# Nanobody design against a Bacillales chorismate mutase

Target, chorismate mutase from Bacillales: MRAIRGATTIETNSPEAIYAATKELFEEILTQNEITDSEQLTSVIITVTEDIFAAFPAKAVRETPGFEYVPVMGMQEIPVPNSLPMCIRFMVFTDLHKPLEAINHVYLRGAKVLRPDLVKEEDA

Starting nanobody (numbered sequentially, not by an antibody scheme): EVQLVESGGGLVQAGGSLRLSCVASGIIDDSIVMAWYRQPPGNERDWVATIFGSRTAYADSVKGRFTVSRDNAKNTLYLQMNSLEPEDTATYYCWDMNNGIWGQGTLVTVSS

In silico complex, binder last:
Amino acid sequence: MRAIRGATTIETNSPEAIYAATKELFEEILTQNEITDSEQLTSVIITVTEDIFAAFPAKAVRETPGFEYVPVMGMQEIPVPNSLPMCIRFMVFTDLHKPLEAINHVYLRGAKVLRPDLVKEEDA
Amino acid sequence: EVQLVESGGGLVQAGGSLRLSCVASGIIDDSIVMAWYRQPPGNERDWVATIFGSRTAYADSVKGRFTVSRDNAKNTLYLQMNSLEPEDTATYYCWDMNNGIWGQGTLVTVSS
């Protein structure tokens, strides 16, 4: 069993922005980790920073075709001062049998500042 | 109340350079997350770059060509744009993510 981390940012606390960014992040996680079957997923946890509250991001995951039955829970992120605002984070639990270093964690948009080591691999 | 004013846009030929400035009316120290976005004509607003303390990140389409920086003493955010391409044509906005404040935008046009 492995876990996949993801993060992205949005510009506006609106249902449209929340759903679009959540869908984008989920689909990119699936693509980069070659997940094509929802049976490969155990569950998804989504956190949002306190400035995101206009909609439930879990809806975007459940509306992904073929993933309607994946358990998804949404939570508020710990509001640490001076942390990245407007941020949606994923923890995807999976039964993948890959080595830890072969798991592709996905950071999009402004959330790329959270994982400099992952960005450095792209720069090289 | 913080206000953001972008400047430095204009017409430039492909391969050229521009430096955009975003002046804040309030303090934009290292605790404030700032970003550049752009809106190509007829398209949605796209993320370009983010600066968070000493960390910077860039959209793949601009990495290696654009550099975001800030001068906290002047409350100014910069975007140095090099090797400009026609696809970089857009209105460029700066964003104070902590306060949810956008600037008015500055138009960049890159001719072929």
């Amino acid at each position: 069993m492995r876990a996949i981390r993801g993060a992205t940012t949005i510009e506006t606390n609106s249902p449209e922005a929340i759903y679009a960014a959540t869908k984008e992040l989920f689909e990119e996680i699936l693509t980069q980790n070659e997940i094509t079957d929802s049976e490969q997923l155990t569950s998804v946890i989504i956190t949002v920073t306190e400035d995101i509250f206009a909609a439930f991001p879990a809806k975007a995951v459940r509306e992904t075709p073929g993933f309607e039955y994946v358990p998804v829970m949404g939570m508020q992120e710990i509001p640490v001062p001076n942390s990245l605002p407007m941020c949606i984070r994923f923890m995807v639990f999976t039964d993948l049998h890959k080595p830890l270093e072969a798991i592709n964690h996905v950071y999009l948009r402004g959330a790329k500042v959270l994982r400099p080591d992952l960005v450095k691999e792209e720069d090289a | 109340e913080v206000q953001l004013v972008e400047s430095g846009g204009g017409l430039v030929q492909a391969g050229g350079s521009l430096r955009l400035s975003c002046v804040a009316s309030g303090i934009i120290d290292d605790s404030i997350v700032m970003a550049w976005y752009r809106q190509p004509p007829g398209n949605e607003r796209d993320w370009v770059a983010t600066i968070f303390g000493s960390r910077t990140a860039y959209a793949d389409s601009v990495k290696g060509r654009f550099t975001v920086s800030r001068d906290n003493a002047k409350n100014t955010l910069y975007l140095q744009m090099n090797s400009l391409e026609p696809e970089d044509t857009a209105t460029y906005y700066c964003w104070d993510m902590n306060n949810g404040i956008w600037g008015q935008g500055t138009l960049v046009t890159v001719s072929s």

All structures and effects on binding described here were computed predictions, not measurements.

## Step 1: R55Y

R55, in the binder's CDR2, was replaced with tyrosine. The arginine had rested against target V113 and hydrogen-bonded to its backbone.

The replacement was predicted to be strongly damaging. The variant could not be placed reliably on the target, possibly because a rigid aromatic ring could not reach the backbone as flexible arginine had.

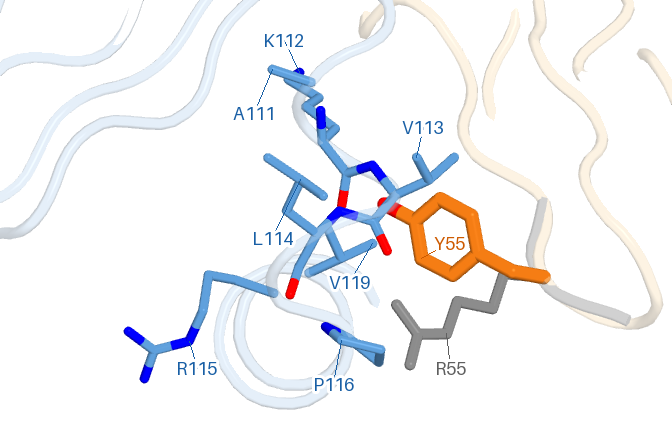
R55Y overlaid on the earlier pose near target V113 and V119, with the old side chain gray, the new one orange and target residues blue. Here and below, any dashes link polar atoms that lie close in one sampled model; the text counts only contacts that most of the models share.

## Step 2: F52Q

F52Q put glutamine in place of a CDR2 ring that touched target loop residues N82, S83 and L84, as well as helical V113.

Relative to the starting design, the predicted damage was severe, and no dependable binding mode emerged. A polar amide was probably a poor partner for the nonpolar side chains of target L84 and V113.

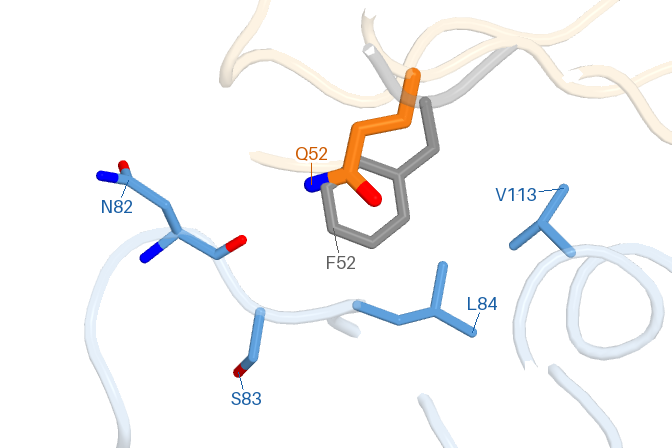
F52Q overlaid on the earlier pose, with target N82, S83, L84 and V113.

## Step 3: M97A

In CDR3, M97 lay against T9 on a target strand. It was shortened to alanine.

This was predicted to be highly damaging, and the binder's position became uncertain. A lone methyl group may have been unable to span the gap that methionine filled.

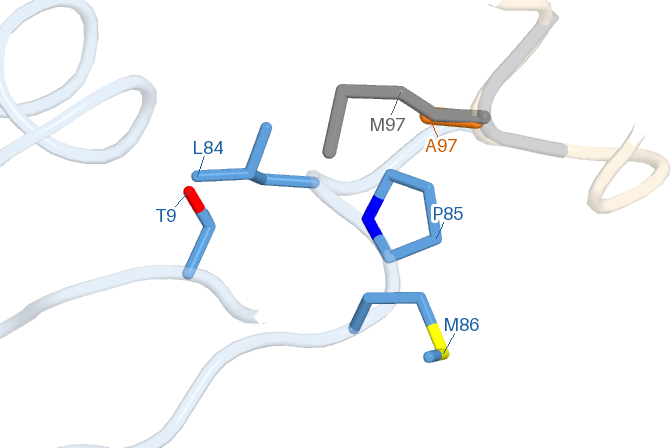
M97A overlaid on the earlier pose, with target T9, L84, P85 and M86.

## Step 4: A57P

Proline replaced the binder's A57, a CDR2 residue nestled against K112 and V113 of a target helix.

The change was predicted to be damaging. No trustworthy complex was obtained, but proline's ring and restricted backbone could have disturbed the close approach to the helix.

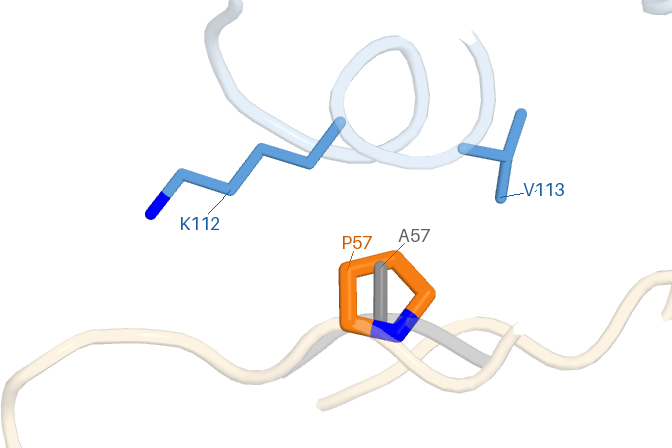
A57P beside target K112 and V113.

## Step 5: M97L

Binder M97, in contact with target T9, was exchanged for leucine.

Heavy damage to binding was predicted, with no well-defined placement. Since leucine is also nonpolar, hydrophobicity alone seemed insufficient, and methionine's longer, unbranched shape may have mattered. The starting design remained the current lead.

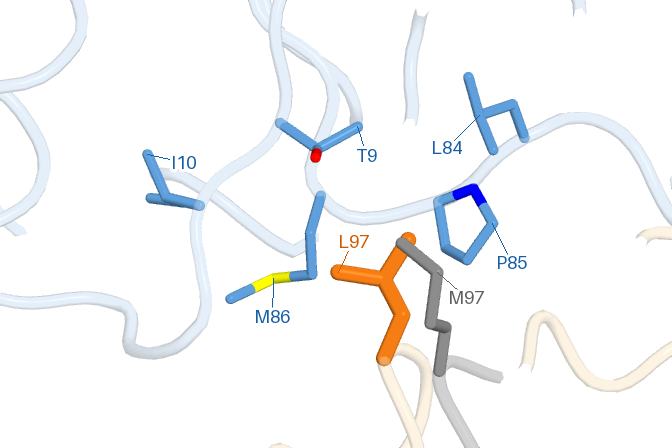
M97L with target T9, I10, L84, P85 and M86.

## Step 6: F52L

Leucine replaced binder F52, whose ring spanned target N82, S83, L84 and V113.

The replacement was predicted to be advantageous, and this variant became the current lead. L52 kept its contacts with target L84 and V113 but gave up N82 and S83. Binder V33 also lost touch with target L84, and binder T50 with target G110. These losses did not explain the gain, though a compact aliphatic group may have fitted the nonpolar patch more comfortably.

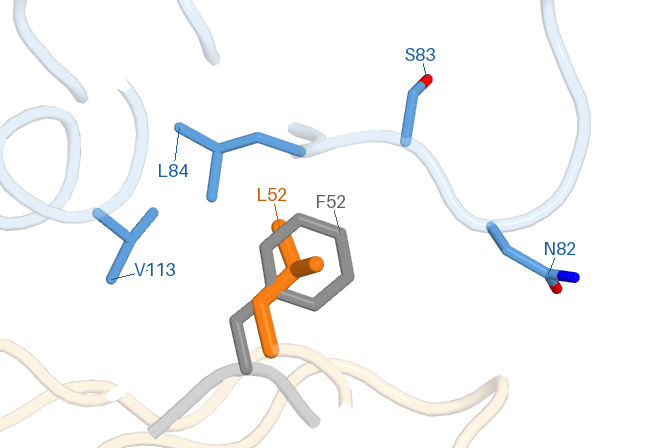
F52L with target N82, S83, L84 and V113.

## Step 7: A57V

With F52L in place, binder A57 was enlarged to valine. The alanine had sat against target K112 and V113.

Valine was predicted to be very damaging, leaving no credible bound arrangement. Together with the proline result, this suggested that there was little room beside the helix for more than a methyl group.

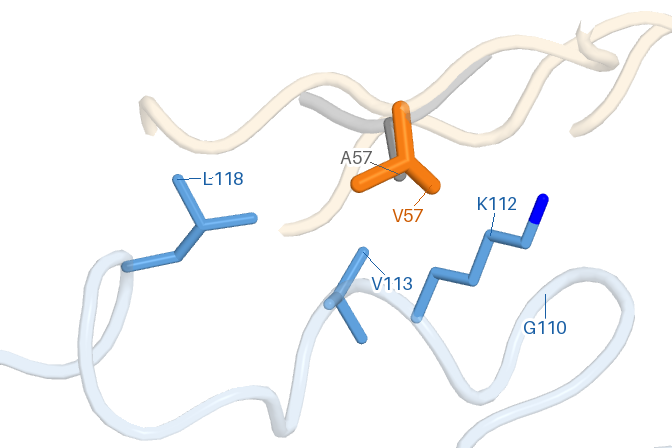
A57V near target G110, K112, V113 and L118.

## Step 8: N98Y

N98 of CDR3, which only grazed target P85, was changed to tyrosine.

Compared with the current lead, the change was predicted to be severely damaging. The binding mode was unresolved, and the slight original contact offered little explanation. A bulky ring might have crowded the target loop or reshaped CDR3.

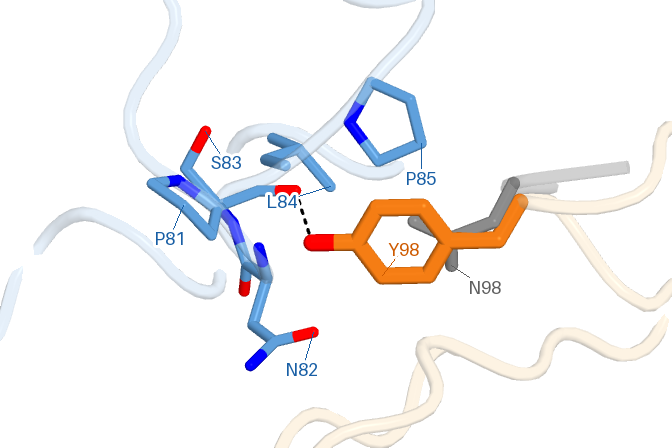
N98Y beside target residues P81 through P85.

## Step 9: M97Y

In the current lead, binder M97 touched target T9, L84 and P85. This step replaced it with tyrosine.

The predicted effect was strongly damaging. Y97 met the same target residues, so its contact partners did not account for the loss. As with alanine and leucine, the side chain may have lacked methionine's combination of reach and flexibility.

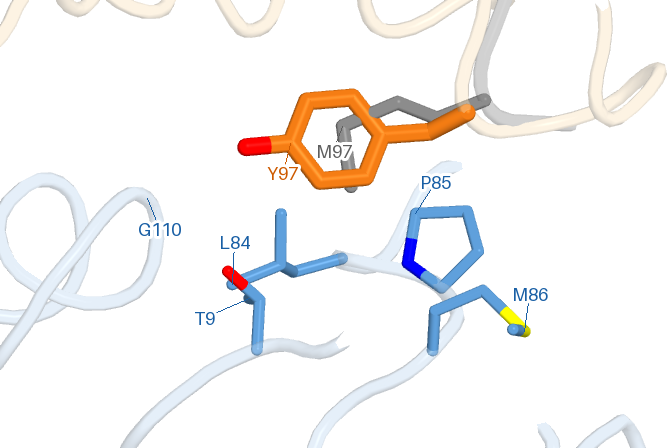
M97Y with target T9, L84, P85 and M86.

## Step 10: S31F

Phenylalanine replaced S31, a CDR1 residue in marginal contact with target N82.

This replacement was predicted to be highly damaging, although F31 made fuller contact with N82. Covering a polar amide with a nonpolar ring may have hindered its hydration without supplying a hydrogen bond in return.

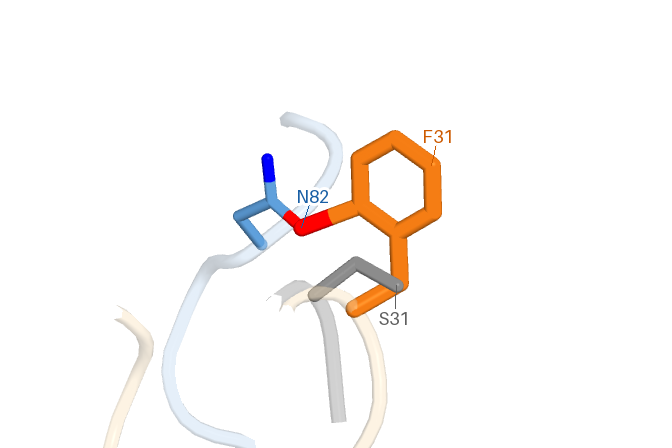
S31F next to target N82.

## Step 11: I32T

I32, also in CDR1, had no consistent contact with the target. It was changed to threonine.

The change was predicted to be damaging. T32 made no lasting contact either, so the interface gave no direct explanation. The larger, nonpolar isoleucine may have helped support the binder's own loop.

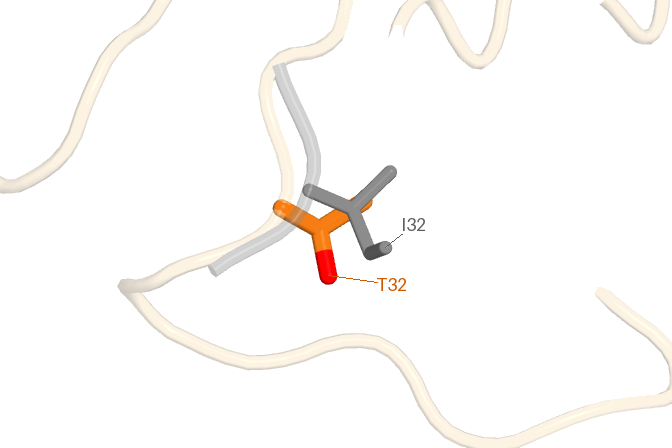
I32T, with no target residue near enough to be drawn.

## Step 12: T56I

CDR2 residue T56, which just brushed target V113, was replaced with isoleucine.

Isoleucine was predicted to be advantageous, and the current lead now carried both F52L and T56I. I56 made only glancing contact with target V113 and L118, too little to explain the gain with certainty. Extra nonpolar surface near those residues, or a subtle adjustment of CDR2, could have helped.

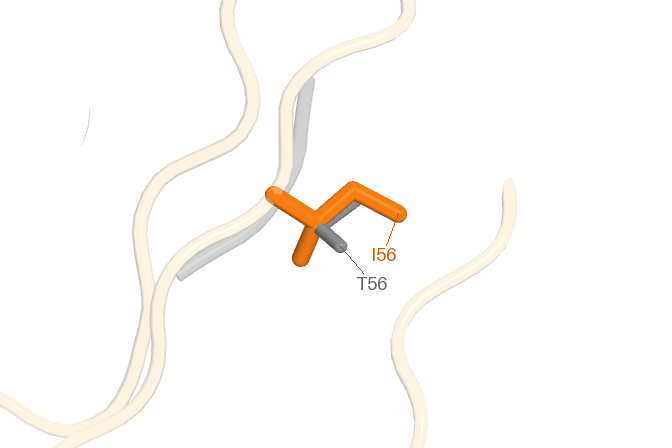
T56I, with no target residue near enough to be drawn.

## Step 13: M97Y

M97Y was applied to the updated lead, in which the binder's methionine rested on target P85.

The predicted damage was large. Y97 reached target T9, L84 and P85, but the binder shifted and its W95 lost contact with target E11 and M86. Accommodating the ring apparently came at the expense of a neighbouring part of the interface.

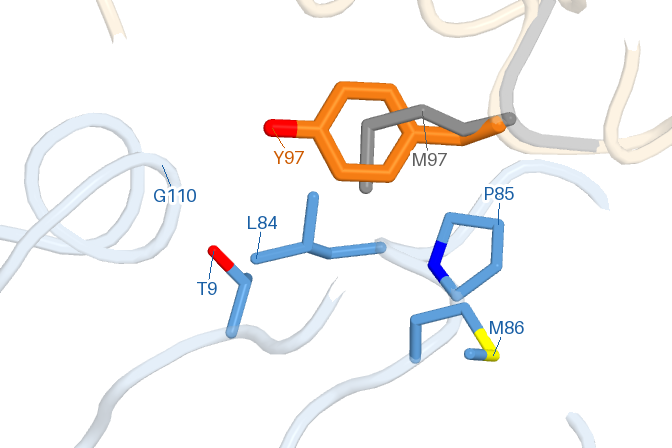
M97Y among target T9, L84, P85, M86 and G110.

## Step 14: L52P

Binder L52, which by this stage lay against target V113, was changed to proline.

Proline was predicted to be severely damaging, and the variant had no convincing position on the target. Although nonpolar, proline has less reach than leucine and lacks a backbone NH, so it may have both lost the contact and distorted CDR2.

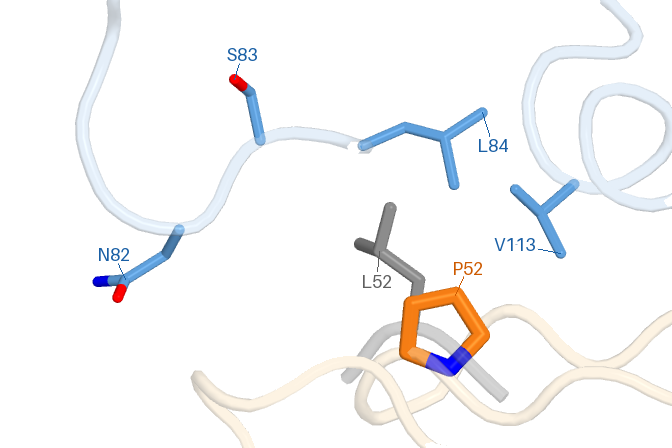
L52P overlaid on the earlier pose, with target N82, S83, L84 and V113.

## Step 15: R55V

Valine replaced binder R55. In the current lead, the arginine hydrogen-bonded to the backbone of target V113, leaned on V119 and formed a salt bridge with E122.

A strongly damaging effect was predicted, with no reliable complex. Valine's side chain offers neither a charge nor a hydrogen bond donor. Taken with R55Y, the result suggested a need for arginine's long reach and charged tip.

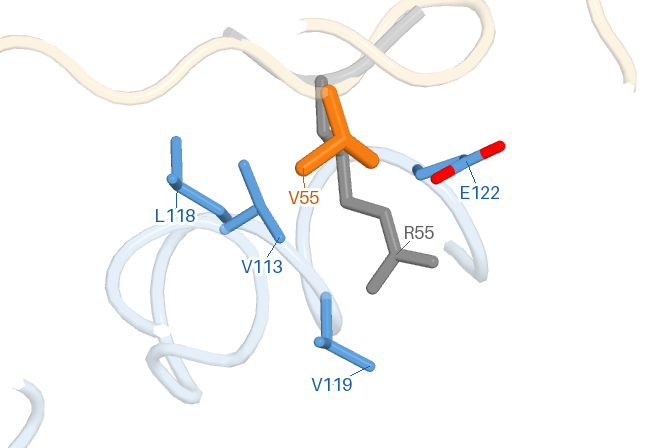
R55V overlaid on the earlier pose, with target V113, L118, V119 and E122.

## Step 16: T50E

T50, a CDR2 residue touching target V113, was exchanged for glutamate.

The exchange was predicted to be very damaging, and the bound geometry was left in doubt. A longer, negatively charged side chain was probably costly to bury against valine.

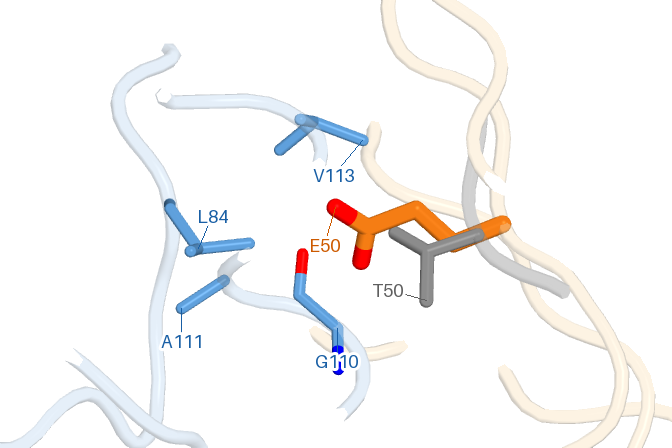
T50E overlaid on the earlier pose, with target L84, G110, A111 and V113.

## Step 17: S31Y

Binder S31, still only skimming target N82, was replaced with tyrosine.

Tyrosine was predicted to be highly damaging, and the current lead was kept. Y31 settled against target N82 as phenylalanine had. Because the added hydroxyl brought no rescue, aromatic bulk seemed the likely shared problem.

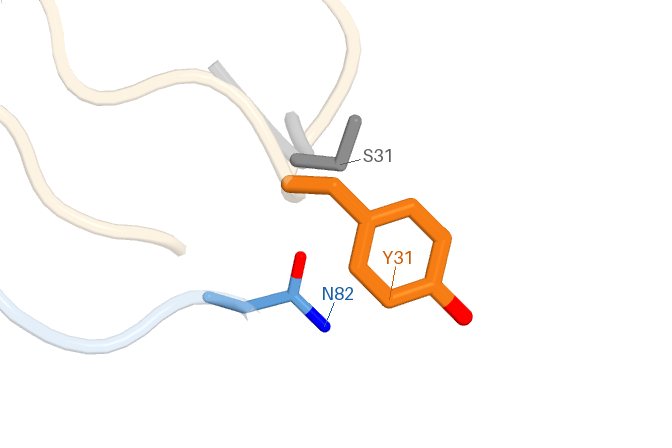
S31Y next to target N82.

## The final design and what the target favored

The best design came from step 12 and carried F52L and T56I. It was predicted to bind far better than the starting nanobody, with moderate confidence in its modelled interface.

Final sequence: EVQLVESGGGLVQAGGSLRLSCVASGIIDDSIVMAWYRQPPGNERDWVATILGSRIAYADSVKGRFTVSRDNAKNTLYLQMNSLEPEDTATYYCWDMNNGIWGQGTLVTVSS

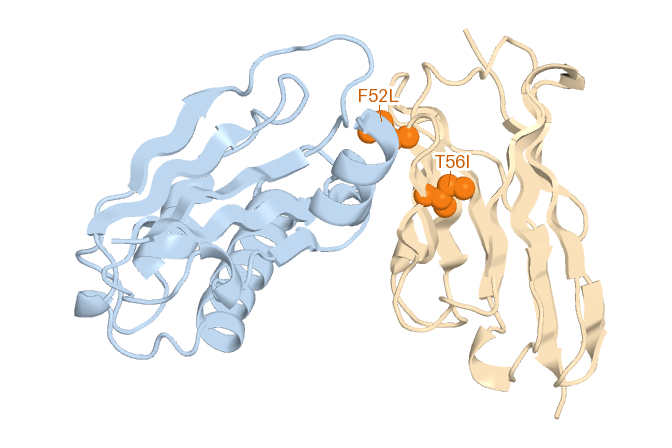
The whole final complex, with the target pale blue, the binder pale orange and the changed side chains L52 and I56 as orange spheres.

The predictions favored a closely fitting CDR2 around target V113. On the binder, this meant compact, uncharged T50, aliphatic L52 and very small A57, with R55 reaching the backbone of target V113 and the charge of E122. Isoleucine was preferred to threonine at the peripheral binder position 56. At the target loop, binder V33 and M97 met P85, and flexible methionine outperformed every alternative tried at 97.

The rest of the modelled interface was never varied. Binder Y37 hydrogen-bonded to target E11, which was also flanked by binder W95 and W102, with W95 extending to target M86. Binder W47 covered target R109, G110 and K112, and binder D60 formed a salt bridge with that lysine. Binder K63 lay near the like-charged target R115, a possible but untested liability.

The predictions disfavored aromatic rings at binder positions 31, 55, 97 and 98, proline at 52 or 57, valine at 55 or 57, and threonine at 32. They also argued against placing glutamate at 50 or glutamine at 52, beside target V113. Overall, they favored side chains of matching size and chemistry over those that simply touched more of the target.